# A nanobody against a Cupriavidus DUF1311 protein

The target is a DUF1311 domain-containing protein from Cupriavidus, and the binder is a 120-residue nanobody.

Target sequence: MIVKHAAALAVLAGACQFANAADCMEQAVTTVQMQSCAQETFDAANAEYAQQYRKLTKVLNARERQQLNASQKSFLEYQRRACELETGRTSGGSIAGVAVQLCQARLTQWRTAELKRLTDCQEGDVSCRRP

Starting nanobody: QVQLQESGGGLVQAGGSLRLSCAASGSISNIYMMDWDRQAPGKQRELVATIRNSGSITYADSVKGRFTISRDNAKNTVYLQMNSLKPEDTAVYYCNALARKPQGLFEAYWGQGTQVTVSS

The site is helical. Target Tyr49, Ala50, Tyr53 and Leu76 offer nonpolar surface, bordered by polar Asn46, Thr57 and Gln72 and basic Arg54 and Lys58. At the start, binder Leu98, Leu105 and Phe106 lay against the nonpolar part, while Asp35 and Asp37 faced the basic part.

All structures and changes in binding came from computation, not experiment. Both chains are numbered sequentially, without an antibody numbering scheme. Each round edited the best nanobody so far, called the reference, and was compared with it.

## Around target Arg54 and Thr57

Round 1 introduced Arg52Phe/Ala108His, in CDR2 and CDR3 respectively, and predicted affinity fell. Arg52 had grazed target Ala47 and Gln51, and Ala108 had rested on target Thr57. The variant could not be placed reliably, leaving no contacts to explain the decline. The starting design remained the reference.

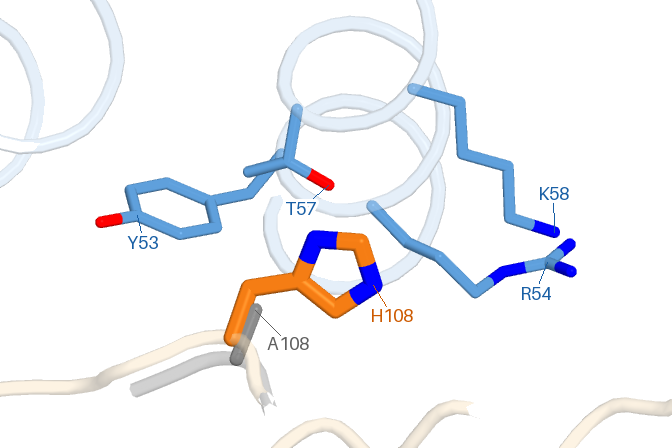
Ala108His is overlaid on the earlier pose near target Arg54, Thr57 and Lys58, with the old side chain gray, the new one orange and target residues blue. Throughout, dashed lines are the polar contacts of just the one model drawn; the text goes by what most predictions agree on, which may be fewer bonds.

In round 2, Met33Leu/Lys101Leu/Pro102Asn/Ala108His was predicted to boost binding greatly and became the reference. Leu33 in CDR1 lay against target Arg54, as methionine had, and CDR3 positions 101 and 102 made no lasting contact before or after. His108 reached further than alanine, touching target Arg54, Thr57 and Lys58 and hydrogen-bonding to Thr57. Elsewhere, binder Gln103 met target Phe42, and the Phe106 backbone gained a hydrogen bond to target Tyr53. The polar histidine ring plausibly suited this edge of the site, but it was also present in round 1, and no single edit can take the credit.

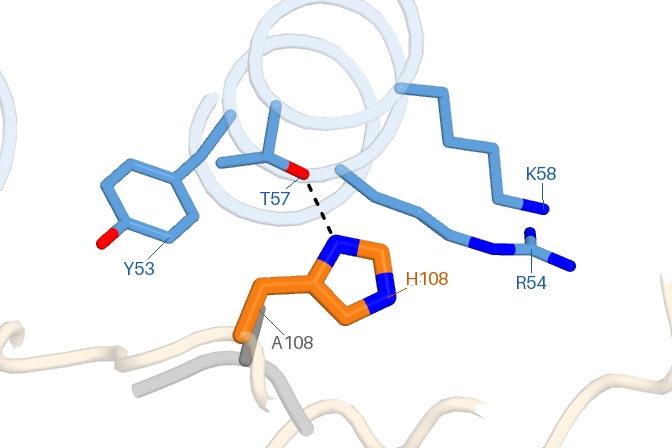
Ala108His is shown with target Tyr53, Arg54, Thr57 and Lys58.

Round 3 made Arg52Phe/Ala99Leu. Predicted affinity rose, and both edits were carried forward. In the reference, binder Arg52 had come close to target Arg54, whereas the neutral Phe52 only brushed target Gln51. Position 99 in CDR3 had no stable contact either way. Relief of charge repulsion is a reasonable inference, though Leu99 may have contributed. Phe52 and His108 now coexisted, so their effect apparently depended on the surrounding sequence.

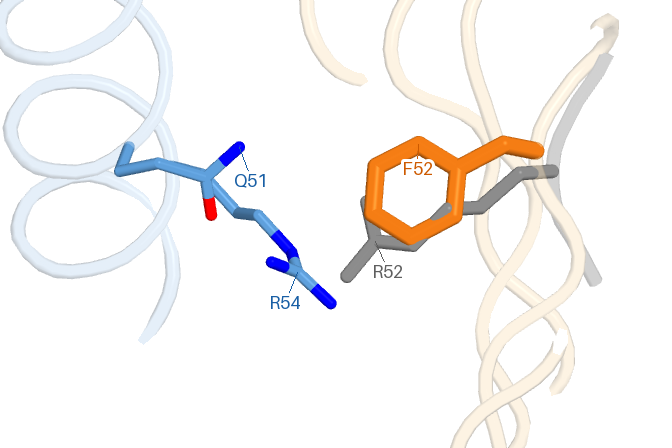
Arg52Phe is shown beside target Gln51 and Arg54.

Round 4, Leu33Met/Asn102Ser/Gln103Glu/His108Asp, was strongly disfavored by the calculation. Met33 still touched target Arg54, Ser102 made no lasting contact, and Glu103 kept target Phe42 while adding a hydrogen bond to Asn46. The smaller Asp108 held target Thr57 but no longer reached Arg54 or Lys58. Binder Leu105 also left target Leu76, and Phe106 lost its backbone bond to target Gln72. These losses may have outweighed the new bonds, but they cannot be assigned to one edit.

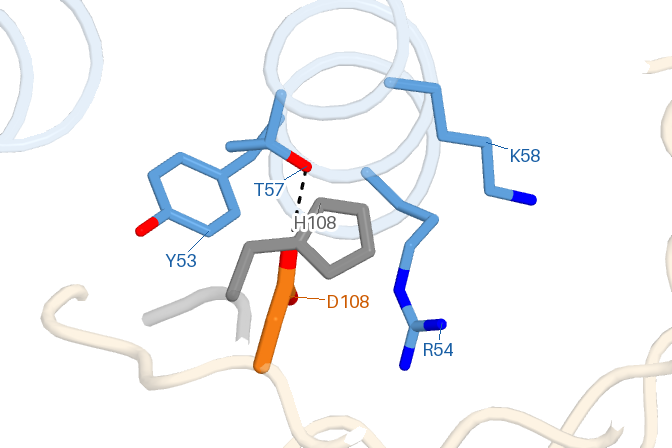
His108Asp is shown among target Tyr53, Arg54, Thr57 and Lys58.

## CDR3 and the surface around target Tyr53

With Ser56Asp/Asn96Leu/Leu105Asp/Glu107Arg in round 5, predicted affinity fell steeply. No dependable pose emerged. Ser56 in CDR2 had made no stable contact, while Asn96 and Glu107 in CDR3 had only skimmed target Lys58 and Tyr53, respectively. Leu105 had packed against target Gln72 and Leu76, so putting a carboxylate on that partly nonpolar surface is the likeliest cause, though it was not tested alone.

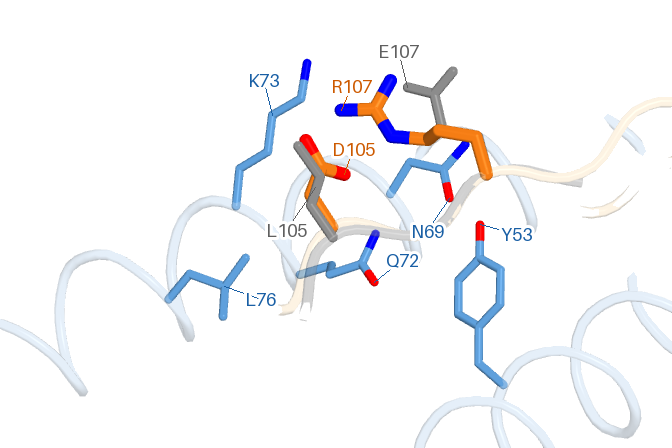
Leu105Asp and Glu107Arg are overlaid on the earlier pose near target Tyr53, Gln72, Lys73 and Leu76.

Round 6 paired two CDR3 edits, Leu98Ile/Gly104Met, and was predicted to diminish binding sharply. Ile98 retained leucine's contacts with target Tyr53 and Arg54. Gly104 had bonded through its backbone to target Asn46. Met104 instead bonded to target Gln72 and packed against Asn46, Tyr49, Leu76 and Thr108. Meanwhile, binder Leu105 lost target Leu76 and Phe106 lost its bond to Gln72. The methionine seems to have gained contacts at its neighbors' expense.

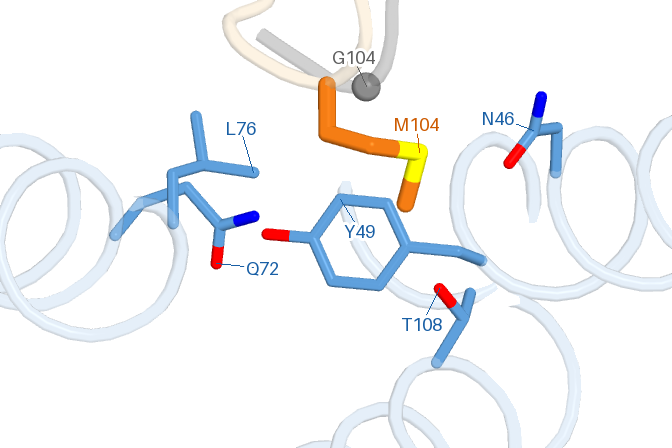
Gly104Met is shown with target Asn46, Tyr49, Gln72, Leu76 and Thr108.

The calculation also strongly disfavored Phe52Asp/Gly104Ala in round 7. Phe52 had been at the margin of target Gln51, and Gly104 had bonded to target Asn46, but the variant's position was uncertain. Even a methyl group at 104 might disturb the loop, although the new charge at 52 could also be responsible.

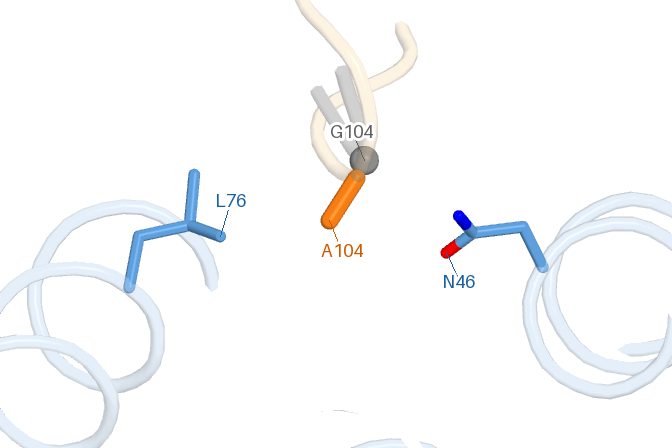
Gly104Ala is shown near target Asn46 and Leu76.

Round 8 tested Phe106Gln alone, and predicted affinity dropped far below the reference. Phe106 had nestled against target Asn46, Tyr49, Ala50 and Tyr53, with backbone hydrogen bonds to Tyr53 and Gln72. The glutamine variant had no reliable pose. A flexible, polar amide probably could not replace a broad ring among the tyrosines.

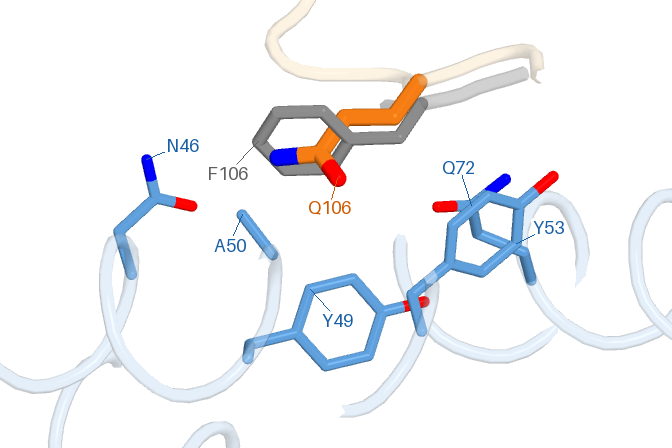
Phe106Gln is overlaid on the earlier pose with target Asn46, Tyr49, Ala50, Tyr53 and Gln72.

Leu98Phe, in round 9, was predicted to diminish binding greatly. Phe98 still touched target Tyr53 and Arg54, but the nanobody shifted. Binder Leu105 traded target Gln72 for Tyr49 and Phe75, and His108 gained target Tyr53. The salt bridge from binder Asp35 to target Lys58 was lost, as was the Phe106 backbone bond to Tyr53. The ring appears to have been too bulky for the original arrangement.

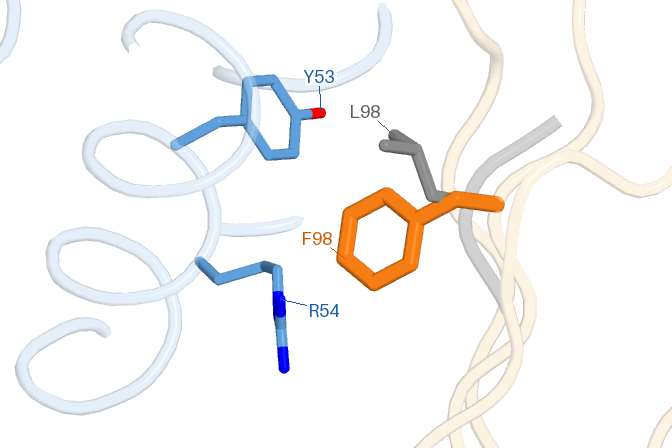
Leu98Phe is shown beside target Tyr53 and Arg54, with the earlier binder overlaid on the new pose.

## From target Lys58 to Asn46

In round 10, Asp35Trp/Leu98Gln brought a large fall in predicted affinity. Asp35 in CDR1 had formed salt bridges with target Arg54 and Lys58, and Leu98 had lain against target Tyr53 and Arg54. No trustworthy pose remained. Either replacing the acid with a large neutral ring or making position 98 polar could account for this.

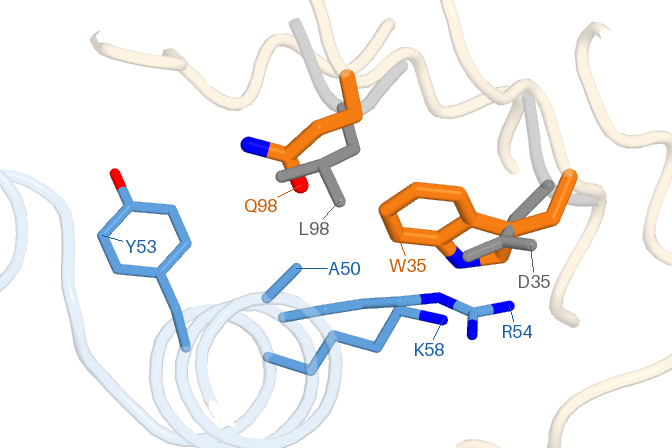
Leu98Gln and Asp35Trp are overlaid on the earlier pose near target Ala50, Tyr53, Arg54 and Lys58.

Round 11 placed two acids in CDR3, Arg100Glu/His108Glu, and was heavily disfavored by the calculation. Glu100 only grazed target Asn46, as arginine had. Glu108 kept the hydrogen bond to target Thr57 but none of histidine's packing. Binder Leu33 and Thr50 lost their contacts with target Arg54, and Asp35 lost its bridge to Lys58. Adding negative charge near these basic residues thus produced no new salt bridge.

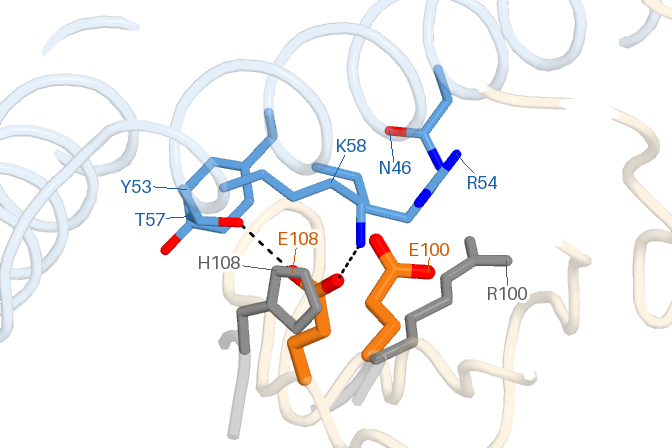
His108Glu and Arg100Glu are shown with target Asn46, Arg54, Thr57 and Lys58.

Phe106Ile, in round 12, was predicted to diminish binding severely. The model could not settle on a pose without the ring that had met target Tyr49 and Tyr53. Since isoleucine is also nonpolar, the position probably needed the size and flat shape of phenylalanine as well as its hydrophobicity.

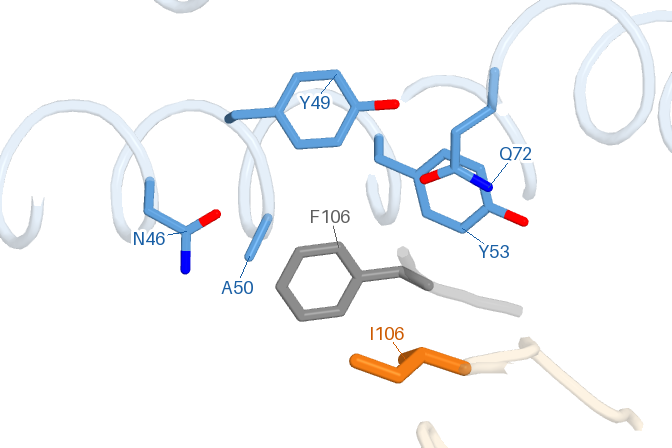
Phe106Ile is overlaid on the earlier pose with target Asn46, Tyr49, Ala50, Tyr53 and Gln72.

Round 13 tried Gly104Tyr, and predicted affinity fell sharply, with no convincing pose. This single edit showed that the glycine beside target Asn46 mattered. Limited room, or a backbone conformation best suited to glycine, would fit this result and those with methionine and alanine.

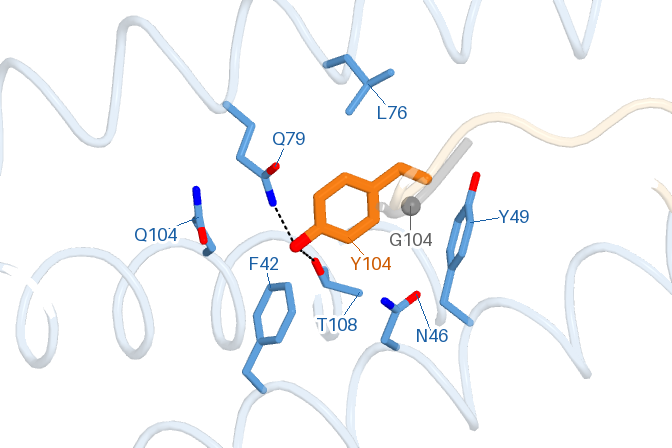
Gly104Tyr is shown among target Phe42, Asn46, Tyr49 and Leu76.

Round 14 combined Arg100Glu/Asn102Val/Gln103Pro/His108Asp. Predicted affinity was essentially unchanged, and the reference stood. Glu100 hydrogen-bonded to target Asn46, Val102 made no lasting contact, and Pro103 gave up target Phe42 for a light touch on Leu76. Asp108 again held only target Thr57. Gains and losses may have canceled, and aspartate at 108 evidently did not always bring the large decline of round 4.

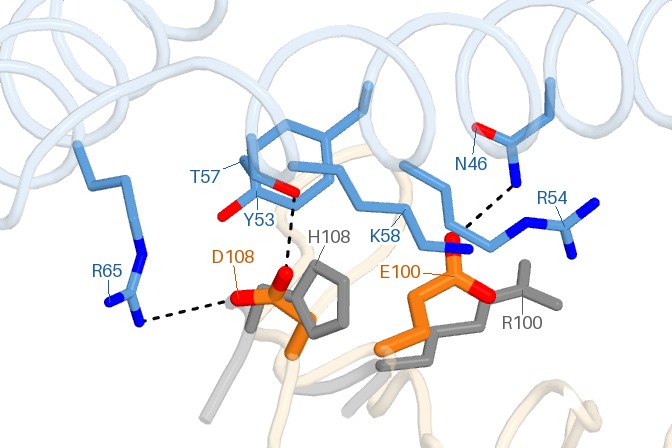
His108Asp and Arg100Glu are shown with target Asn46, Arg54, Thr57 and Lys58.

Round 15 isolated Arg100Glu, which was favored by the calculation and entered the reference. Where arginine had merely brushed target Asn46, glutamate formed a hydrogen bond, and binder Tyr32 regained contact with target Ala50. A carboxylate is a good acceptor for the asparagine amide, which may explain the gain, though this bond did not form in round 11. The comparison also points to His108Glu as the cause of that round's decline.

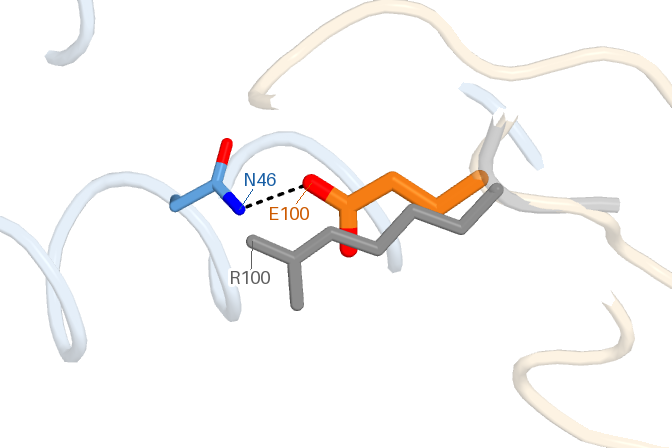
Arg100Glu is shown beside target Asn46.

## The CDR3 contacts with target Ala50 and Leu76

In round 16, Leu98Val/Leu105Asp sent predicted affinity far down and left the pose unresolved. Leu98 had covered target Ala50, Tyr53 and Arg54, and Leu105 had covered target Gln72, Lys73 and Leu76. Valine has a shorter reach and aspartate is costly to bury, even near a lysine, so both edits may have contributed.

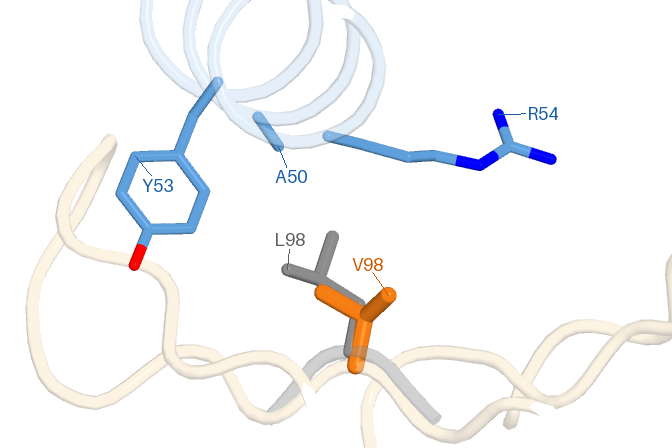
Leu98Val is overlaid on the earlier pose near target Ala50, Tyr53 and Arg54.

Round 17, Gly104Asn/Phe106Leu, was predicted to diminish binding greatly. Gly104 had lain lightly against target Asn46, Tyr49, Gln72 and Leu76, close to where Phe106 met the tyrosines. The variant could not be positioned with confidence. That is consistent with a need for both glycine and the ring, although their effects were not separated.

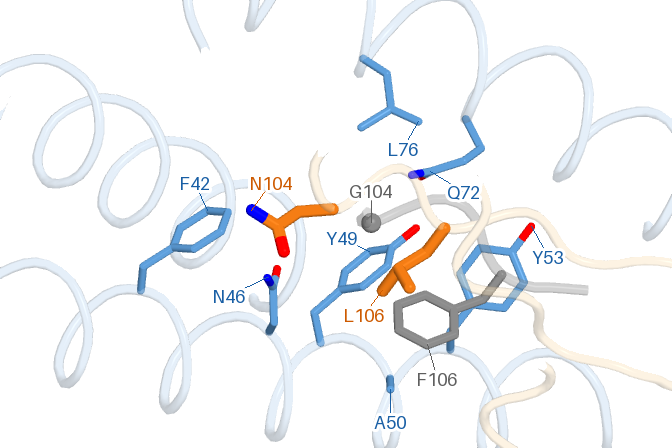
Phe106Leu and Gly104Asn are shown with target Asn46, Tyr49, Tyr53, Gln72 and Leu76.

## What the target asks of a binder

The best design was the round 15 reference, carrying Met33Leu/Arg52Phe/Ala99Leu/Arg100Glu/Lys101Leu/Pro102Asn/Ala108His. Its interface was modeled with confidence, and its predicted affinity was far above that of the start.

Final nanobody: QVQLQESGGGLVQAGGSLRLSCAASGSISNIYLMDWDRQAPGKQRELVATIFNSGSITYADSVKGRFTISRDNAKNTVYLQMNSLKPEDTAVYYCNALLELNQGLFEHYWGQGTQVTVSS

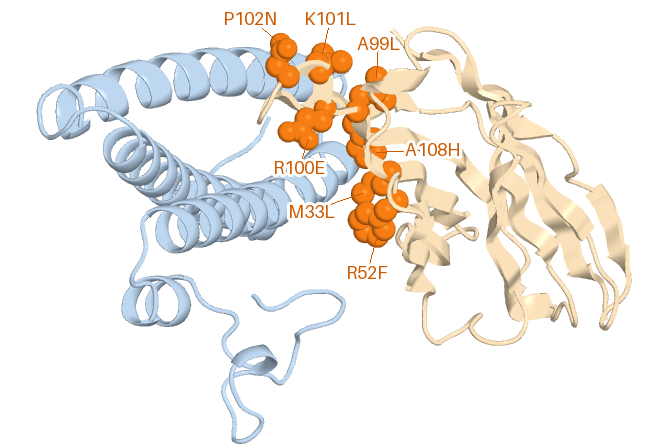
The final complex shows the target in pale blue and the binder in pale orange, with side chains that differ from the start as orange spheres.

The predictions favor a closely fitted CDR3, with Phe106 against target Tyr49 and Tyr53, Leu98 over target Ala50, Tyr53 and Arg54, and no side chain at binder position 104. Each of these positions was supported by a single-edit variant. They also favor keeping Leu105 on target Leu76, though it was changed only in combinations.

Around that core, the predictions favor Glu100 as a hydrogen-bond partner for target Asn46, and His108 for both packing and bonding at target Thr57. Binder Asp35 and Asp37 supplied the modeled salt bridges to the target's basic patch, although Asp37 was never varied. A neutral residue at 52 appears preferable to a positive one near target Arg54.

The changes to avoid, on these predictions, are removing the ring at 106, replacing Leu98 or Gly104, and putting aspartate at 105 or glutamate at 108. Extra bulk or complementary charge was not enough when it came at the cost of the existing fit.